Side-chain requirements of a nanobody against a tail assembly chaperone

A largely helical surface that mixes carboxylates and amides with scattered nonpolar groups poses a problem of desolvation: a binder must replace the water it strips from polar atoms while fitting the hydrophobic patches between them. The target here, a tail assembly chaperone from Roseobacteraceae (possibly one domain of it), presented such a site.

Target sequence: MDLNQLDMAEYAAAGAVLEVRHPATDEILMGDDKKPMTITLLGADSPAFKRAVQDIQAANQKRKNVSPAEQERNTVNALARATVGWSDNWTWDGQPFPYSPENCRRLYSERPWTRTQVDEFIADRANFFVKA

Starting nanobody: EVQLVESGGGLVQPGGSLRLSCAASGFTFDAYYMAWFRQAPGKEREFVAESPSARRINYGASVVGRFTMSRDDSKNTVYLQMNSLRAEDTAVYYCAAFAGLALPREYQYWGQGTLVTVSS

The predicted pose of the binder on its target:
Amino acid sequence: MDLNQLDMAEYAAAGAVLEVRHPATDEILMGDDKKPMTITLLGADSPAFKRAVQDIQAANQKRKNVSPAEQERNTVNALARATVGWSDNWTWDGQPFPYSPENCRRLYSERPWTRTQVDEFIADRANFFVKA
Amino acid sequence: EVQLVESGGGLVQPGGSLRLSCAASGFTFDAYYMAWFRQAPGKEREFVAESPSARRINYGASVVGRFTMSRDDSKNTVYLQMNSLRAEDTAVYYCAAFAGLALPREYQYWGQGTLVTVSS
Repeated sequence: MDLNQLDMAEYAAAGAVLEVRHPATDEILMGDDKKPMTITLLGADSPAFKRAVQDIQAANQKRKNVSPAEQERNTVNALARATVGWSDNWTWDGQPFPYSPENCRRLYSERPWTRTQVDEFIADRANFFVKA
Repeated sequence: EVQLVESGGGLVQPGGSLRLSCAASGFTFDAYYMAWFRQAPGKEREFVAESPSARRINYGASVVGRFTMSRDDSKNTVYLQMNSLRAEDTAVYYCAAFAGLALPREYQYWGQGTLVTVSS
């Protein structure tokens, strides 16, 4: 294996697609179009995600305690910085719910069960590695 | 104000079973990884099991096939069913919670622990 083929930051920055699962049944969520509801994510080795985590770590070094609420806001913000889009089949309250940075933060804040799915996907290098 | 309270520990004979519970409060439960760790006297704390969600569980090699972790997000509670217990399972068992964003996992909140003794 040539080490030039193992630039994991490059694979992570290229992104990959998560198929979101139901929090109780673990079945893949489907839109009205009968297609999976997906989120496109950058990996943990990506420059964007590394910067998001570094910003949190720098802020936390100035504090002895970080409240649970602040920790959760940090998590939502970092996951949002790794999120680059989602499929066109999302709806909320009967209306289209298109990707935007604002809607992304809303999703992760108001549907907390999404956070560990996204975090776990981002952290797994296998999701971003493309075999040649 | 985060609280993780373990219960269910006790004395059990080899080959027996025991069920641990951990009641959690003070954070958004379904947004957290929940886990069990254990620490035997004179040993380093050891990973037992982790639950990123109600349906996804990861186990440590020493307990796979014998222990079953579950979580109930509606009750903010995690469980550890321990079967086929052995003397080497004797330890204080800790419940832990983690919001994400760290590699390796650095659990932020810990319970006080519950003692499990496996002895004939």

All structures and binding outcomes are predictions, unsupported by any affinity measurement. Numbering is sequential along each chain, and residues belong to the nanobody unless assigned to the target. Each candidate was made from, and compared with, the best design so far, called the incumbent.

The first candidate combined Phe27Tyr and Ala31Phe in the CDR1 loop. Phe27 grazed target Glu72, and Ala31 lay against target Pro112 and Arg115. The pair was predicted to be severely damaging, and no reliable complex emerged. A phenyl ring may not fit where a methyl group sat, although the mutations were not separated.

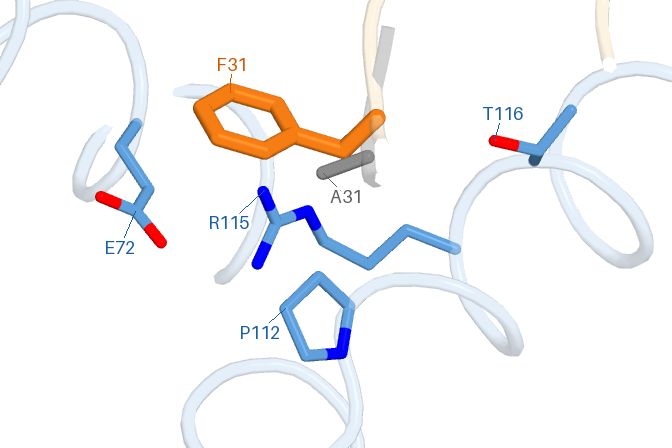
Ala31Phe is shown with the old side chain in gray, the new one in orange, and target Glu72, Pro112, Arg115 and Thr116 in blue. Here and below, any dashes link polar atoms that lie close in one sampled model; the text goes by what most predictions agree on, which may be fewer bonds.

Tyr32Thr and Arg56Leu replaced a CDR1 ring resting on target Glu72 and a CDR2 cation paired with target Glu120. This candidate was expected to be a much weaker binder. Its placement was uncertain, plausibly because aromatic packing and a salt bridge were removed together.

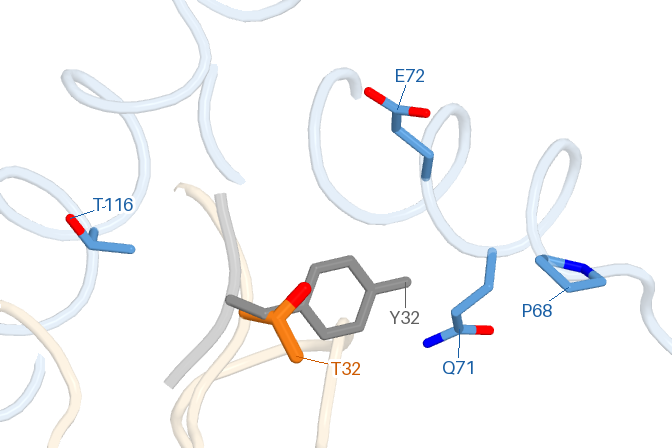
Tyr32Thr is shown beside target Pro68, Gln71, Glu72 and Thr116.

Tyr32Thr was next paired with Ala99His in CDR3, where alanine lightly touched target Gln71 and Thr75. Predicted binding was far worse, with no dependable binding mode. Retaining Arg56 was thus insufficient, but either the missing ring or the bulkier histidine could have been responsible.

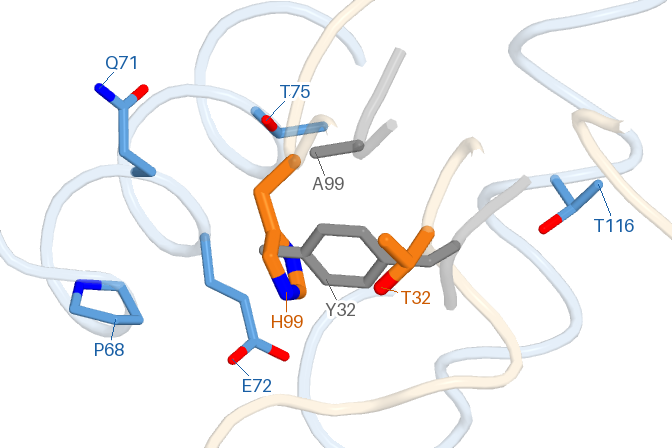
Ala99His and Tyr32Thr appear near target Gln71, Glu72 and Thr75.

Tyr32Asn and Arg56Asn put short, neutral amides at the positions contacting target Glu72 and Glu120. The candidate was predicted to bind far worse and could not be placed with confidence. Although asparagine can hydrogen-bond to carboxylates, it probably lacked the necessary reach.

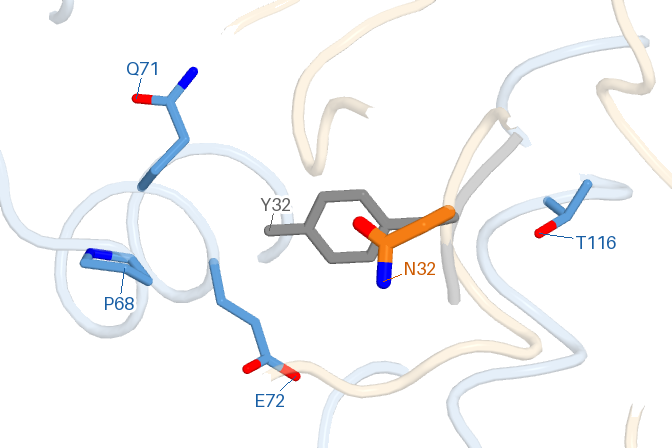
Tyr32Asn is drawn with target Pro68, Gln71, Glu72 and Thr116.

Pro52Ile and Leu101Tyr altered CDR2 and CDR3. Pro52 lay against target Glu120 and Leu101 against target Thr75, while their backbones hydrogen-bonded to target Thr116 and Asp119, respectively. The pair was predicted to be tolerated, without a gain, and was not adopted. In a shifted pose, Ile52 kept only the Glu120 contact and Tyr101 only the backbone bond. New contacts, including Leu103 with target Thr75, may have offset the losses.

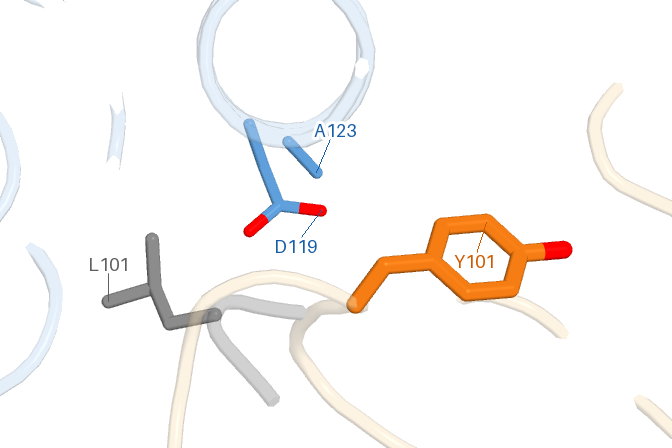
Leu101Tyr is shown near target Asp119 and Ala123, with the old binder superimposed on the new pose.

Tyr32Trp alone enlarged the ring beside target Glu72. The result was expected to be a weaker binder. Trp32 leaned on target Pro68 instead, and Thr28 lost its hydrogen bonds to target Glu72 and its contact with target Pro112. This disturbance of CDR1 apparently outweighed gains elsewhere, including a salt bridge from Arg55 to target Asp26.

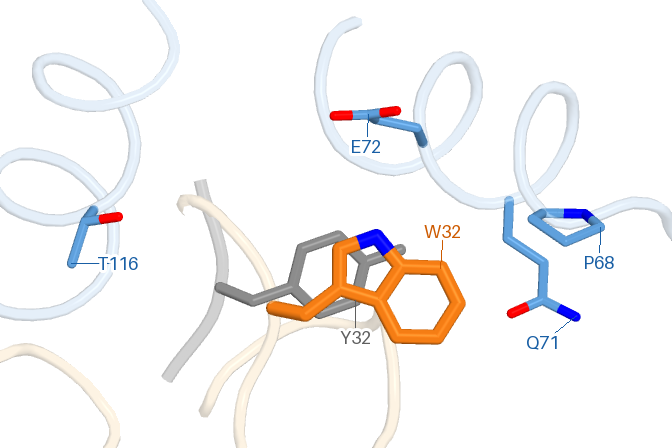
Tyr32Trp appears beside target Pro68, Gln71, Glu72 and Thr116.

Tyr33Thr removed a CDR1 phenol that lay across target Thr116 and Asp119 and hydrogen-bonded to Asp119 and the backbone of target Glu120. This single mutation was predicted to be highly damaging. No credible complex remained, suggesting that threonine's hydroxyl could not serve without a ring to extend it and supply packing.

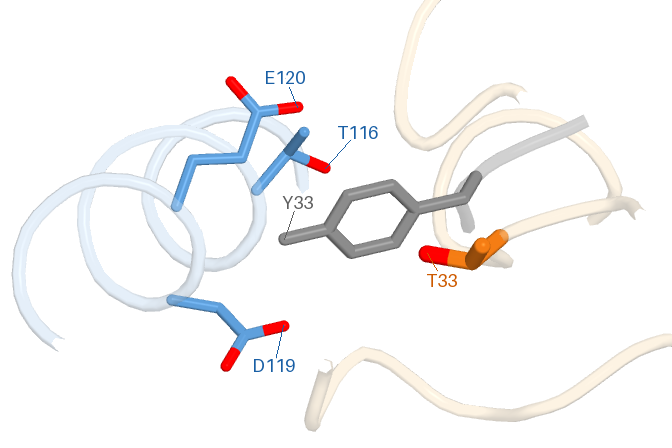
Tyr33Thr is shown with target Thr116, Asp119 and Glu120.

Tyr32Arg changed the residue on target Glu72, and Leu103Tyr a CDR3 residue with no persistent contact. Together they were predicted to bind much worse, leaving the pose unresolved. A positive charge near the glutamate may be no substitute for the ring, though Tyr103 could also have interfered.

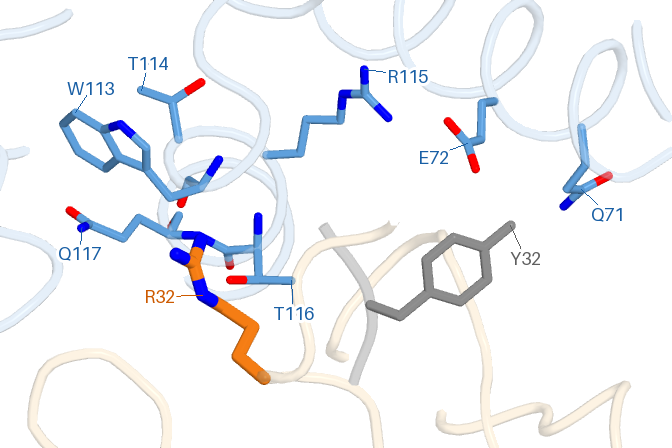
Tyr32Arg is overlaid on the earlier design's pose, near target Gln71, Glu72 and Thr116.

Arg56Tyr exchanged the salt-bridge partner of target Glu120 for a neutral aromatic residue. A far weaker binder was expected, and no trustworthy pose was found. Consistent with the leucine and asparagine candidates, this isolated change suggested a need for a long, cationic side chain.

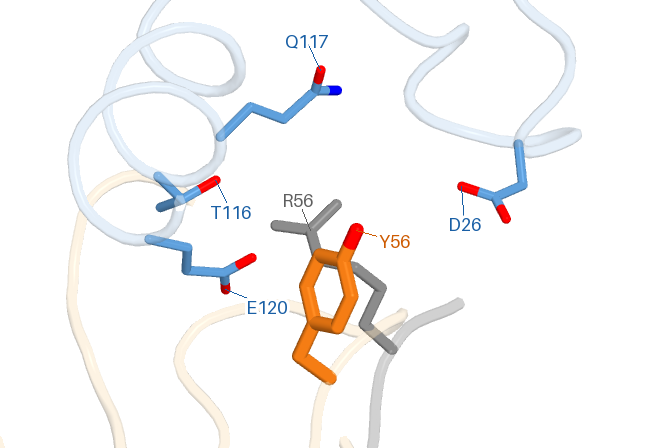
Arg56Tyr is drawn among target Asp26, Thr116, Gln117 and Glu120.

Gln108Asp placed a shorter, acidic residue at a CDR3 position that only brushed target Gln71. It was predicted to be advantageous, and the candidate became the incumbent. Asp108 made no lasting contact, but Leu103 settled against target Phe49 and Thr75, while Leu101 moved from Thr75 to target Ala123. The benefit was probably indirect, through repacking of the loop.

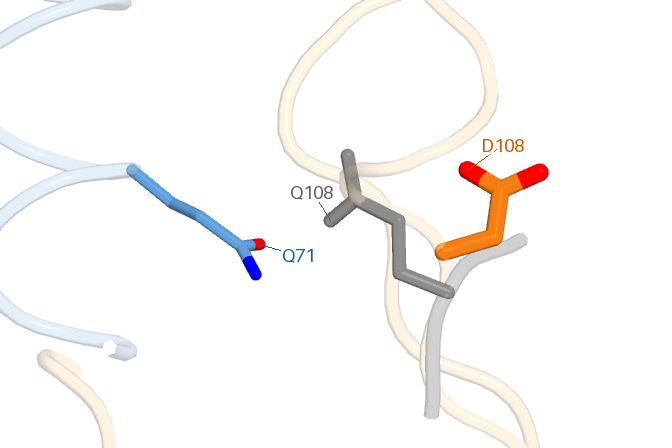
Gln108Asp is shown near target Gln71.

With Asp108 retained, Tyr32Trp at the target Glu72 contact was combined with Ile57Ala, at a CDR2 position lacking a steady partner. The candidate was predicted to bind far worse. Trp32 touched target Pro68 and Glu72 and hydrogen-bonded to the latter, yet Thr28 lost its backbone bond to Glu72 and its contact with target Pro112, and Ala31 left target Arg115. The larger ring again appeared to displace its neighbors.

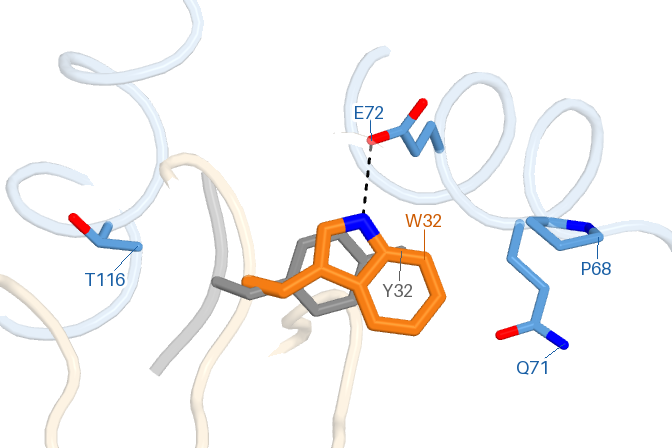
Tyr32Trp is drawn with target Pro68, Gln71, Glu72 and Thr116.

Glu106Gly deleted a CDR3 side chain that hydrogen-bonded to target Asn60. The mutation was predicted to be damaging. That bond disappeared, as did the packing of Leu103 against target Phe49 and Pro104 against target Gln57, perhaps because glycine also loosened the loop.

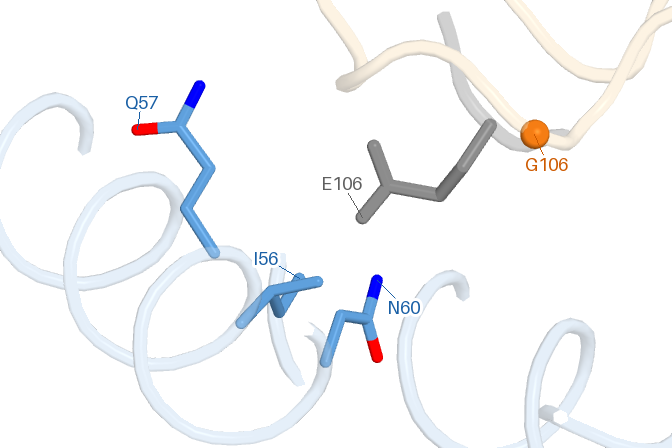
Glu106Gly appears alongside target Ile56, Gln57 and Asn60.

Ala54Pro and Ile57Ala changed two CDR2 residues, neither in sustained contact with the target. This candidate was expected to be a stronger binder, and both mutations were carried forward. Pro54 only skimmed target Pro23 and Ala57 remained unengaged, but Arg55, Arg56 and Tyr107 gained contacts with target Thr25, Asp26 and Asn74, respectively, while Leu103 left target Phe49. Proline may have stiffened CDR2 favorably, although neither mutation could be credited alone.

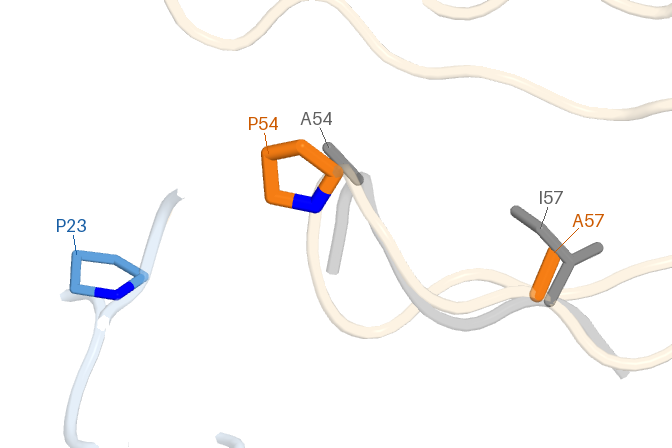
Ala54Pro and Ile57Ala are shown with target Pro23.

On this new incumbent, Tyr33Leu removed the phenol bonded to target Thr116, Asp119 and Glu120, and Gly100Leu added bulk where CDR3 just reached Asp119. Binding was predicted to be much worse, with no well-defined complex. Loss of the tyrosine could have sufficed, as with threonine, though Leu100 may have added crowding.

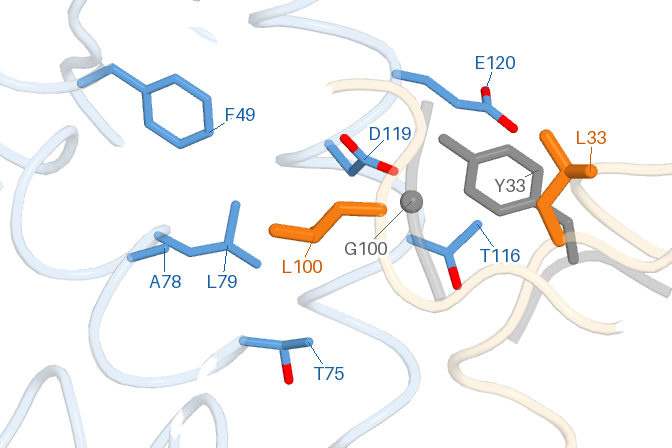
Tyr33Leu and Gly100Leu are drawn near target Thr75, Thr116, Asp119 and Glu120.

Ala102Asn altered a CDR3 residue that nestled against target Phe49 and bonded through its backbone to target Asp119. It was predicted to be strongly damaging. Asn102 lost both interactions and touched target Ala123 instead, suggesting that a larger, polar group did not suit the space beside the phenyl ring.

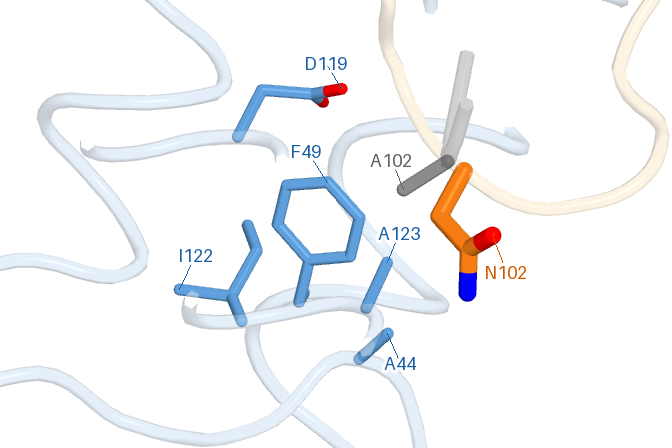
Ala102Asn appears among target Phe49, Asp119, Ile122 and Ala123.

Phe27Leu and Ala102Gly trimmed the residues marginally touching target Glu72 and resting on target Phe49, respectively. The candidate was expected to be a far weaker binder and had no reliable pose. Glycine may have cost both packing and backbone order, while Leu27 may have supported CDR1 less well.

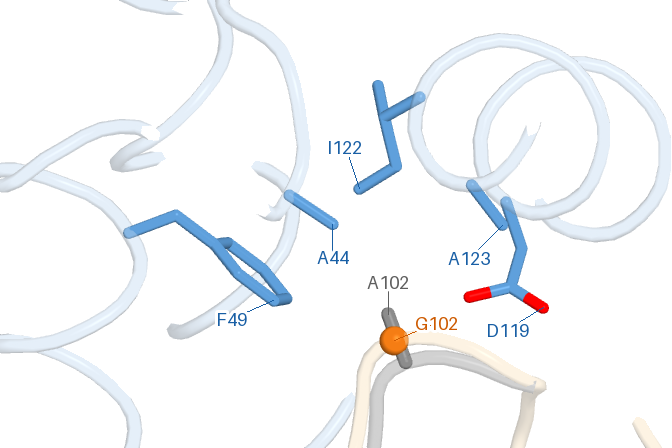
Ala102Gly is shown with target Phe49, Asp119, Ile122 and Ala123.

The best design overall carried Ala54Pro, Ile57Ala and Gln108Asp. It had a confidently modelled interface and was predicted to bind far better than the starting nanobody.

Final sequence: EVQLVESGGGLVQPGGSLRLSCAASGFTFDAYYMAWFRQAPGKEREFVAESPSPRRANYGASVVGRFTMSRDDSKNTVYLQMNSLRAEDTAVYYCAAFAGLALPREYDYWGQGTLVTVSS

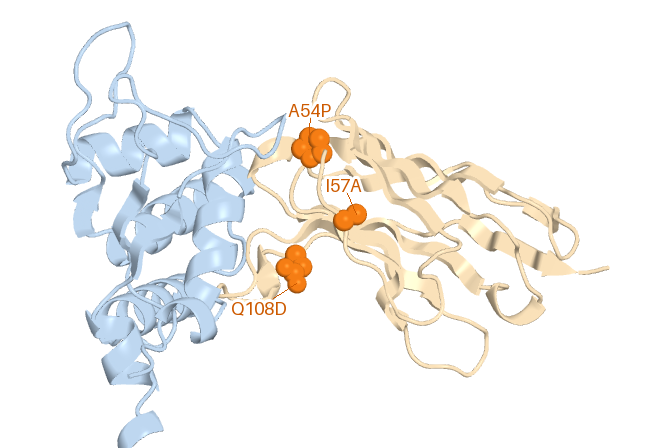
The whole final complex is shown with the target in pale blue, the binder in pale orange and the side chains that differ from the start as orange spheres.

The predictions favored a binder that supplied partners for the target's carboxylates: Thr28 and Tyr32 at Glu72, the phenol of Tyr33 and the backbone of residues 101 and 102 at Asp119, and the long cation of Arg56 at Glu120. They also favored a small nonpolar residue at 102 against target Phe49 and a hydrogen-bonding side chain at 106 for target Asn60. Changes to avoid were tryptophan at 32, shorter side chains at 33, loss of charge at 56 and, on the less certain evidence of paired mutations, bulk at 31, nonaromatic residues at 32 and glycine at 102. The predicted gains came from positions with little direct contact, probably by adjusting how the loops presented their contact residues.